# Reshaping an antibody against a DUF2325 domain

A methionine opens the chain of the target, a DUF2325 domain-containing protein from Siminovitchia terrae. The starting antibody Fv meets this residue, a nearby strand and the surrounding loops.

Target: MRSLLIVGADHLGIIPEKLSSLGFDEVLHINGRKAKMVKMSIPENTSYILVLTDYVNHNLSTMIKQRAKKQAIPIFYAKRSWCSIFKALKNIL

Starting antibody: VH: EVKLVESGGGLVKPGGSLKLSCAASGFTVSSYEMSWVRQTADKRLEWVASIRDDGRTFYSGSVKGRFTISRDIARNILYLQMSSLRSEDTAMYYCARISTSLSAFDYWGQGTLVTVSA VL: DVVVTQTPLSLPVSLGDQASISCRSSQSPEIKVTYKNREWYLQKPGQSPKLLIYKTSNRFSGVPDRFSGSGSGTDFTLKISRVEAEDLGVYYCFQFAHGLGTFGGGTKLEIK

Computed backbone of the complex, before any changes:
């Protein structure tokens, strides 16, 4: 089972639909515009994290990076566009 | 023909241990994600543990730290080592395979009964 | 923590009726589920569970077309357009949620 956590942006548009065809069993999203600190840990057994760099609060991005490193979860960075996201993820697809 | 046969169930006292086996034929256990799923007397199903083809293991919160899923690739057997057993662990234990293409349990064994009773 | 609620727990029908079974997962306000694989299983008396629907709406091999699955967000549904005697048993939904597998509580489909 392969789970992707996307961090960033308010809305993802067509990105979840395109990702579902590429073999992820679960796609989760944390809104990047809300400044809430996430008190809960990254969901257990998360396979990959994708941060949308052009639509994310800096403090949230830093927190997610630190937690991903602690939990040994691969983390990727892209702009919110399908081309950028596919390029960032192609080696695990 | 894919076939899964569980064994090793029985009666055990609380705090005891038991090791379940699942003999697989018609496929290689190391090529699939394999799982244990249990069913209590009220017919509820509970996912227990999984082992991916890459060997990573995952556990439900109710069994983490007490149960260990493993496999013997040479003999094509899936195992569940159960320790510190409780009455709520009483169930029929099924071995199940996850189809890579379907991402779903496509084959189940017939189950082996574990009873934990004083 | 993700909870899956399956309704109804018991579904008495007459043969030929339409049947509908629903599952709903809880949702964190901070973490939105944008895509999730959802499954349905049937356990007939004295048998192991068997796959009916995978990836929300796809019928497994040999499953009649009177079975259909649908869903979006936190809700997903199994429908049987015309119940037959061979359809009786207990139905379970399943989803992978936050790295953990979770079954619904089950729905017993039985004759009135």
């Amino acid at each position: 089972m392969r789970s992707l956590l996307i961090v960033g942006a308010d809305h993802l548009g067509i990105i979840p639909e395109k990702l579902s065809s590429l073999g992820f069993d679960e796609v989760l999203h944390i809104n990047g515009r809300k400044a809430k600190m996430v008190k809960m840990s990254i969901p257990e057994n998360t396979s990959y994290i994708l941060v949308l760099t052009d639509y994310v609060n800096h403090n949230l991005s830093t927190m997610i990076k630190q937690r991903a490193k602690k939990q040994a979860i691969p983390i990727f960075y892209a702009k919110r566009s399908w081309c950028s996201i596919f390029k960032a993820l192609k080696n695990i697809l | 023909e894919v076939k899964l046969v569980e064994s090793g169930g029985g009666l055990v006292k609380p705090g005891g241990s038991l090791k379940l086996s699942c003999a697989a034929s018609g496929f290689t256990v190391s090529s699939y994600e394999m799982s244990w799923v249990r069913q209590t007397a009220d017919k509820r199903l509970e996912w227990v543990a999984s082992i991916r083809d890459d060997g990573r293991t995952f556990y439900s919160g109710s069994v983490k730290g007490r149960f260990t899923i493993s496999r013997d690739i040479a003999r094509n057997i899936l195992y569940l080592q159960m320790s510190s057993l409780r009455s709520e662990d009483t169930a029929m234990y099924y071995c199940a395979r996850i189809s890579t293409s379907l991402s779903a349990f496509d084959y189940w064994g017939q189950g082996t009964l574990v009873t934990v009773s004083a | 923590d993700v909870v899956v609620t399956q309704t109804p727990l018991s579904l008495p029908v007459s043969l030929g009726d339409q049947a509908s079974i629903s599952c709903r997962s809880s949702q964190s306000p901070e973490i939105k589920v944008t895509y999730k694989n959802r499954e349905w299983y049937l356990q007939k008396p004295g048998q192991s569970p068997k796959l009916l629907i995978y990836k929300t709406s796809n019928r497994f091999s040999g499953v009649p077309d009177r079975f259909s699955g649908s869903g979006s967000g936190t809700d997903f549904t199994l429908k049987i357009s015309r119940v037959e005697a061979e359809d009786l048993g207990v139905y379970y939904c399943f989803q992978f949620a936050h790295g953990l597998g979770t079954f619904g509580g089950g729905t017993k489909l039985e004759i009135k």

Every structure and outcome here is computed, and none has been checked by experiment. Numbering runs sequentially along each chain. Antibody residues are marked heavy or light, and unmarked residues are the target's. Each variant is compared with the baseline, the best design so far.

## 1. Heavy 52 and 103

What follows from threonine in place of heavy Arg52, which grazes Met1 and Ser47, and glycine in place of heavy Ser103, which grazes Met1 and Asp25?

The modelled interface deteriorates. The glycine keeps its faint contacts, but the threonine has no steady partner, perhaps for lack of reach.

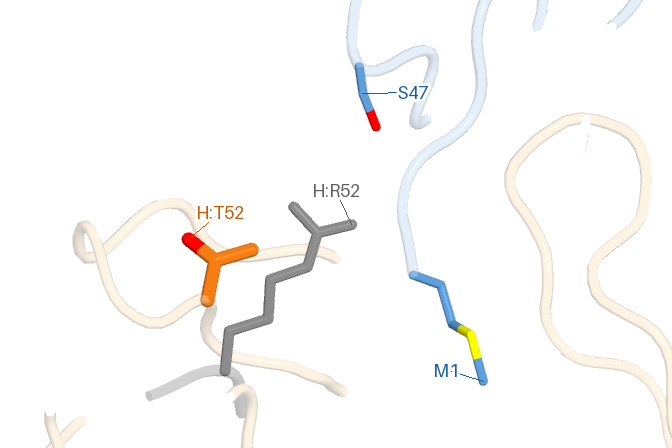
Threonine in place of heavy Arg52 near Met1 and Ser47, with the old side chain gray, the new one orange and the target blue. Here and below, any dashes link polar atoms that lie close in one sampled model; only those that persist from model to model count as bonds in the text.

## 2. Heavy 103 and light 96

Light Phe96 rests against Met1 and Glu26. What if tyrosine replaces it, again with glycine in place of heavy Ser103?

Predicted binding is about the same. The tyrosine adds contact with Asp25, while light Gly99 loses its hydrogen bond to Asn45. Since the glycine appears tolerable here, suspicion for the previous result falls on losing the arginine.

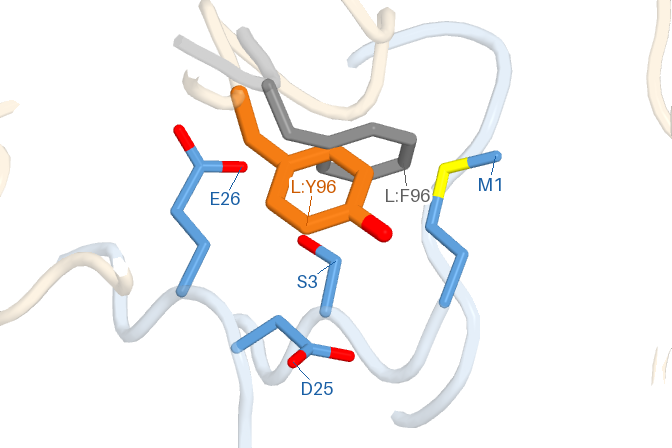
Tyrosine in place of light Phe96, near Met1, Asp25 and Glu26.

## 3. Light 32 and 98

Light Lys32 pairs backbones with His29, while light His98 lies against Leu28 and bonds to Glu26 through its backbone. How does tyrosine at both positions fare?

The modelled interface improves, and this becomes the baseline. Both backbone bonds persist, and light Tyr98 also reaches Pro43. Its larger ring may cover this nonpolar patch better, though either substitution could contribute.

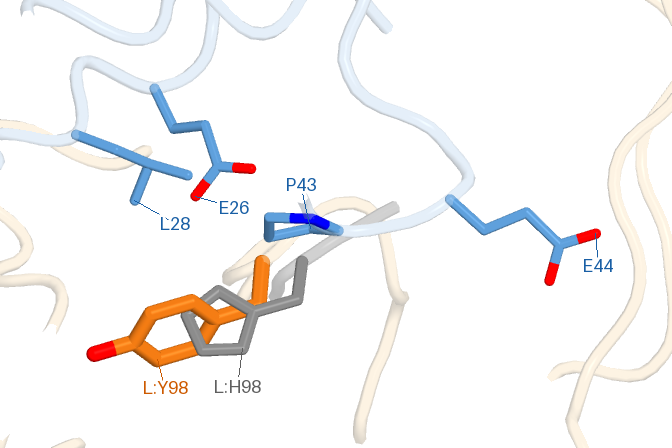
Tyrosine in place of light His98, beside Glu26, Leu28 and Pro43.

## 4. Light 98 and 99

Light Tyr98 now covers Leu28 and Pro43, and the backbone of light Gly99 bonds to Glu26 and Asn45. What about leucine in place of the tyrosine and lysine in place of the glycine?

Predicted binding is far weaker. No reliable arrangement of the complex emerges, so contacts cannot explain why. A long lysine might crowd this loop.

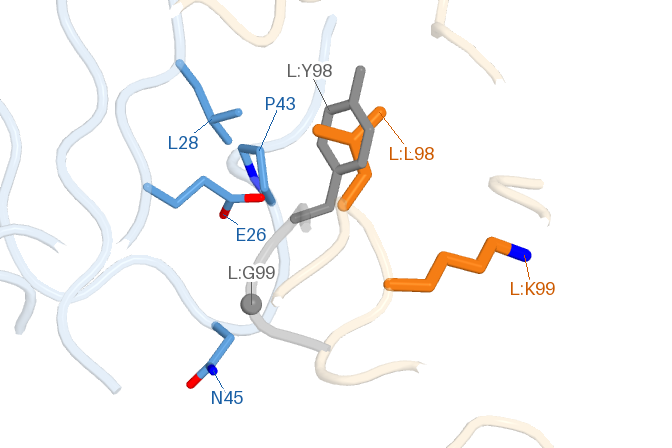
Leucine and lysine in place of light Tyr98 and Gly99, near Glu26, Leu28, Pro43 and Asn45.

## 5. Light 34 and 35

Light Thr34 touches Pro16 and His29, light Tyr35 touches Ser20 and Asp25 through Val27, and both pair backbones with Val27. What comes of valine in place of the threonine and alanine in place of the tyrosine?

Expected affinity hardly moves, and the baseline stays. The valine gives up a hydrogen bond to Val27 but packs against it, and the alanine touches only Pro16 and Val27. Backbone pairing survives, which may make the ring dispensable.

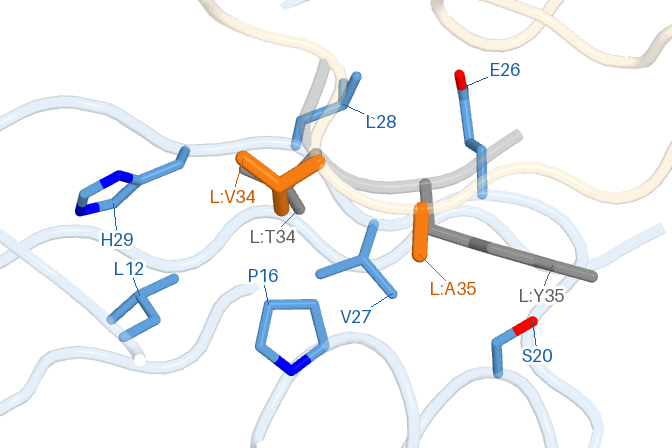
Valine and alanine in place of light Thr34 and Tyr35, near Pro16, Ser20 and Val27.

## 6. Heavy 58, light 96 and 98

Heavy Phe58 touches Asn45, light Phe96 spans Met1 through Ser3 plus Asp25 and Glu26, and light Tyr98 covers Leu28 and Pro43. What happens with histidine, glutamate and histidine in their respective places?

The modelled interface deteriorates sharply, leaving no trustworthy pose. Glutamate facing two acidic residues is a plausible cause, but three substitutions share the result.

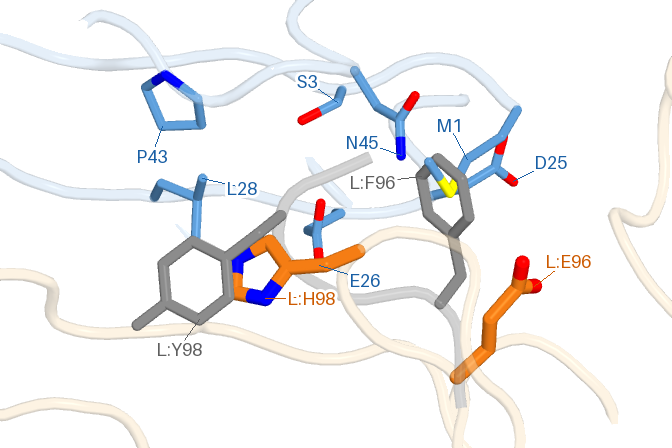
Glutamate and histidine in place of light Phe96 and Tyr98, near Met1, Asp25, Glu26 and Leu28.

## 7. Light 31 and 98

Light Ile31 nestles among Leu28, Ile30, Met40 and Pro43. How does serine in its place fare, with leucine in place of light Tyr98, over Leu28 and Pro43?

The pair is expected to reduce affinity. The leucine keeps the tyrosine's partners, but the serine only brushes His29 and Met37, and light Tyr32 loses its backbone bond to His29. A small polar side chain probably cannot anchor the loop in this hydrophobic patch.

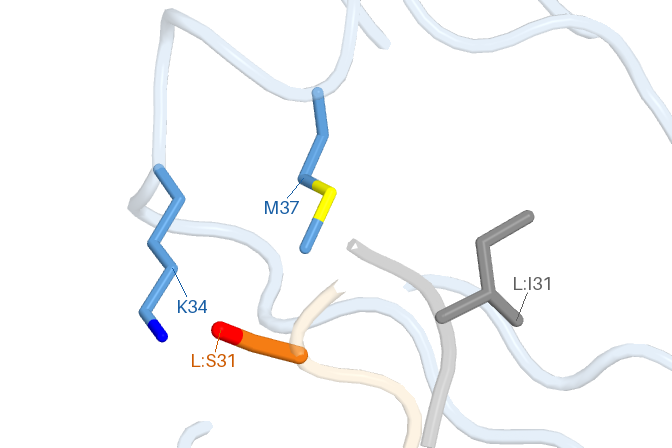
Serine in place of light Ile31 near Lys34 and Met37, with the old binder laid onto the new pose.

## 8. Light 97 and 98

Light Ala97 sits just within reach of Glu26. What does lysine in its place do, with tryptophan in place of light Tyr98, over Leu28 and Pro43?

Predicted binding is weaker. The lysine forms no salt bridge with Glu26. The tryptophan loses Pro43, and light Ile31 loses Ile30 and Pro43, so the bulkier ring may disturb its neighbour.

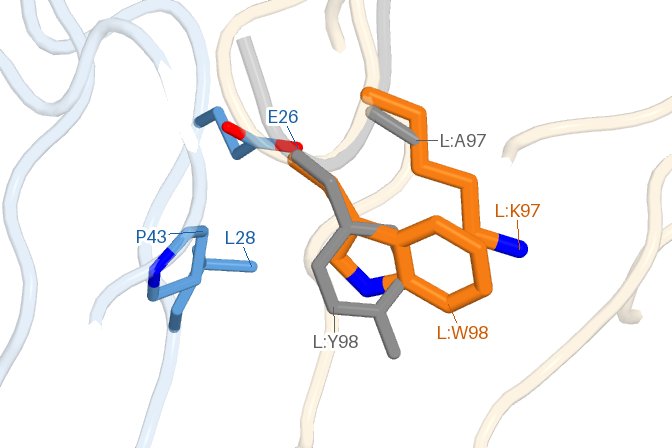
Lysine and tryptophan in place of light Ala97 and Tyr98, near Glu26, Leu28 and Pro43.

## 9. Light 34 and 35

Light Thr34 and Tyr35 still line Val27, reaching Pro16 and Ser20 respectively. What about valine in place of the threonine, this time with methionine in place of the tyrosine?

These substitutions are expected to enhance affinity, and both enter the baseline. The methionine keeps the tyrosine's partners and adds Phe24. Only position 35 differs from variant 5, so methionine accounts for the advantage over alanine, probably because its long, flexible side chain follows the surface.

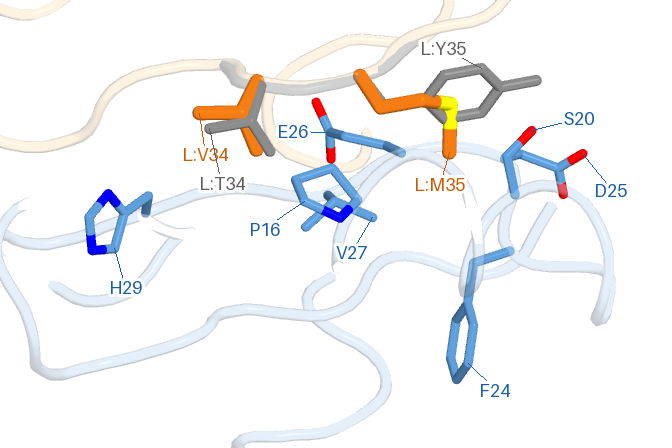
Valine and methionine in place of light Thr34 and Tyr35, near Pro16, Ser20, Phe24 and Val27.

## 10. Heavy 52 and light 98

Heavy Arg52 now lies against Arg2 despite their like charges, and light Tyr98 covers Leu28 and Pro43. What follows from serine in place of the arginine and phenylalanine in place of the tyrosine?

Predicted binding is much weaker. The phenylalanine keeps the same partners, while the serine has no lasting contact. As in variant 1, shortening the arginine may be costly, but the contacts do not explain so large a drop.

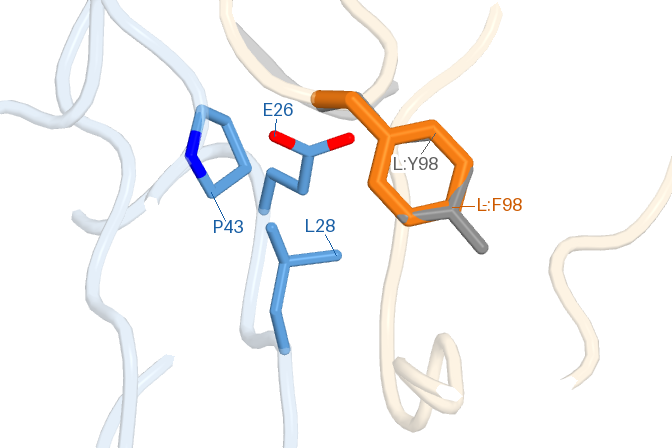
Phenylalanine in place of light Tyr98, beside Glu26, Leu28 and Pro43.

## 11. Heavy 33, light 34 and 36

Heavy Glu33 bonds to the Met1 backbone, light Val34 pairs with Val27, and light Lys36 skims Asp25 and Glu26. What if tyrosine, proline and arginine take their respective places?

The modelled interface deteriorates greatly, with no dependable pose. Proline lacks a backbone NH and could break the strand pairing, though the other substitutions may matter too.

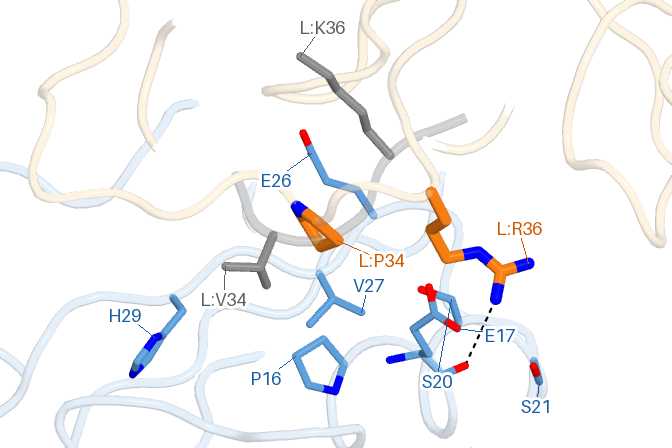
Proline and arginine in place of light Val34 and Lys36, near Pro16, Glu26 and Val27.

## 12. Heavy 33, light 30 and 35

Heavy Glu33 holds Met1, light Glu30 touches Met40, and light Met35 spans Ser20 and Phe24 through Val27. How do methionine, tyrosine and isoleucine fare in their respective places?

Expected affinity falls, and the pose shifts. The tyrosine spreads over Leu5, Leu28, Ile30, Met40 and Pro43, but the new methionine lets go of Met1 and the isoleucine retains only Glu26. The losses apparently outweigh the added packing.

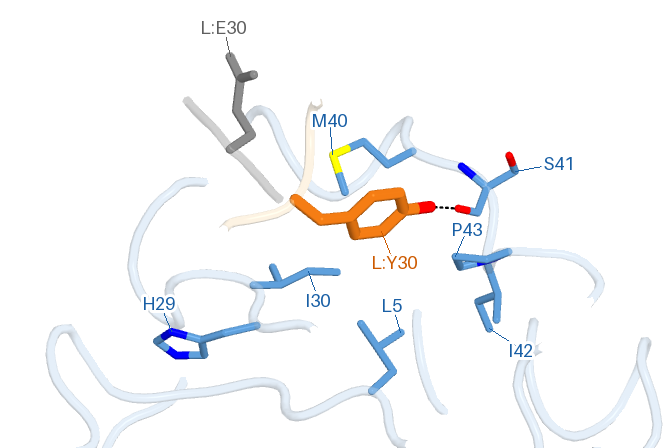
Tyrosine in place of light Glu30 near Leu5, Ile30, Met40 and Pro43, with the old binder laid onto the new pose.

## 13. Heavy 56 and 98

Heavy Arg56 brushes Ser47 and Tyr48, and heavy Ile98 touches Met1. What comes of histidine in place of the arginine and tyrosine in place of the isoleucine?

Predicted binding is essentially unchanged, so the baseline stands. The histidine finds no steady partner. The tyrosine keeps Met1 and hydrogen-bonds to Asp25, but light Asn37 loses a bond to that residue, suggesting an even trade.

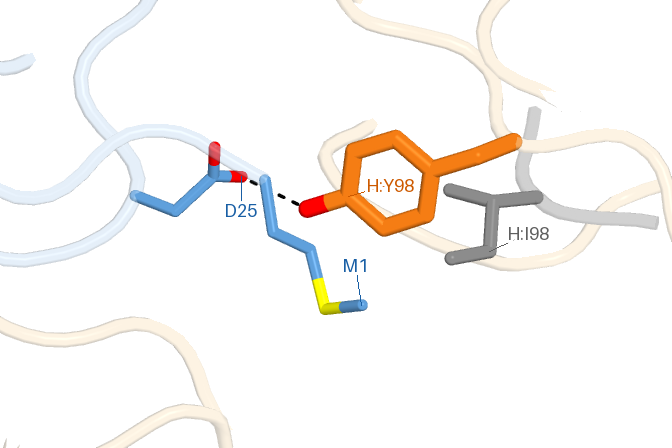
Tyrosine in place of heavy Ile98, beside Met1 and Asp25.

## 14. Light 30, 37 and 99

Light Glu30 touches Met40, light Asn37 bonds to Asp25, and light Gly99 bonds to Glu26 and Asn45. What about aspartate, leucine and serine in their respective places?

The modelled interface improves, and all three are carried forward. The aspartate keeps Met40, the leucine trades hydrogen bonds for packing against Met1 and Asp25, and the serine packs against Asn45 and bonds to its backbone. A snugger fit at either of the latter sites could explain the gain.

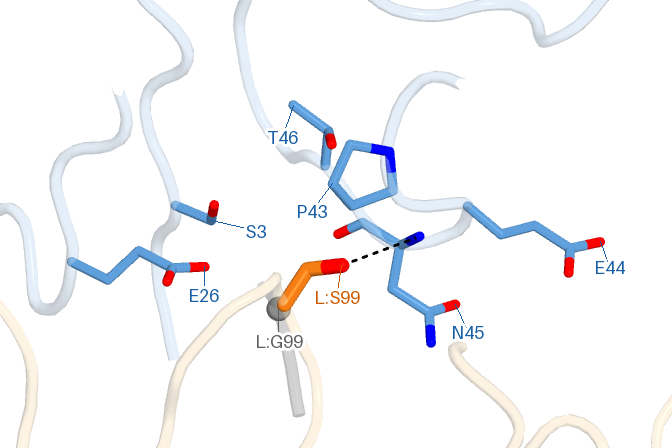
Serine in place of light Gly99, near Glu26 and Asn45.

## 15. Heavy 58, light 37 and 94

Heavy Phe58 touches Asn45, while light Leu37 and Phe94 both meet Met1. What happens with histidine, tyrosine and isoleucine in their respective places?

Predicted binding is far weaker. The histidine gains a hydrogen bond to Asn45, but the tyrosine only grazes Ser20 and the isoleucine loses steady contact. Uncovering Met1 is a likely cost.

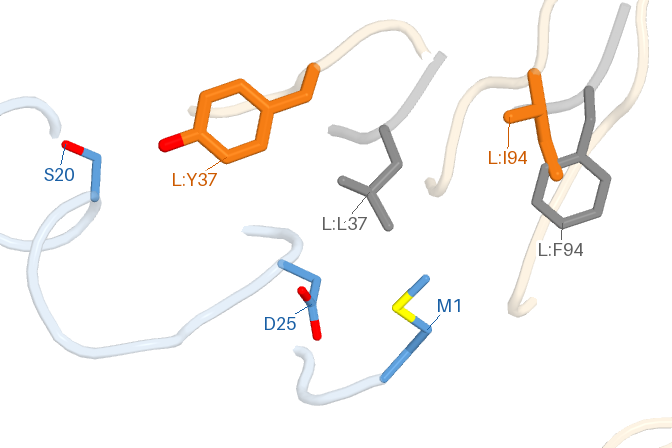
Tyrosine and isoleucine in place of light Leu37 and Phe94, near Met1, Ser20 and Asp25.

## What the predictions favor

Variant 14 is best overall, with a confidently modelled interface and far stronger predicted binding than the start. Its substitutions are all in the light chain: Asp30, Tyr32, Val34, Met35, Leu37, Tyr98 and Ser99.

Final antibody: VH: EVKLVESGGGLVKPGGSLKLSCAASGFTVSSYEMSWVRQTADKRLEWVASIRDDGRTFYSGSVKGRFTISRDIARNILYLQMSSLRSEDTAMYYCARISTSLSAFDYWGQGTLVTVSA VL: DVVVTQTPLSLPVSLGDQASISCRSSQSPDIYVVMKLREWYLQKPGQSPKLLIYKTSNRFSGVPDRFSGSGSGTDFTLKISRVEAEDLGVYYCFQFAYSLGTFGGGTKLEIK

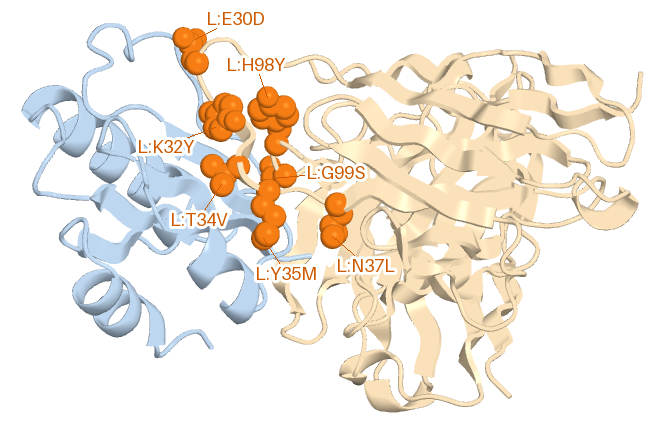
The final complex, with the target pale blue, the binder pale orange and the changed side chains as orange spheres.

The predictions favor a light-chain loop that pairs backbones with Val27 and His29, with a flexible hydrophobic side chain at light 35 and isoleucine at light 31 filling the patch around Leu28 and Met40. They favor nonpolar cover for Met1 from light Leu37, Phe94 and Phe96, with heavy Glu33 bonding to its backbone. Tyrosine suits light 98, over Leu28, and a small residue suits light 99, beside Asn45.

They argue against shortening heavy Arg52, uncovering Met1, or placing proline at light 34, an acid at light 96 or lysine at light 99. Each warning comes from combined substitutions and remains an inference.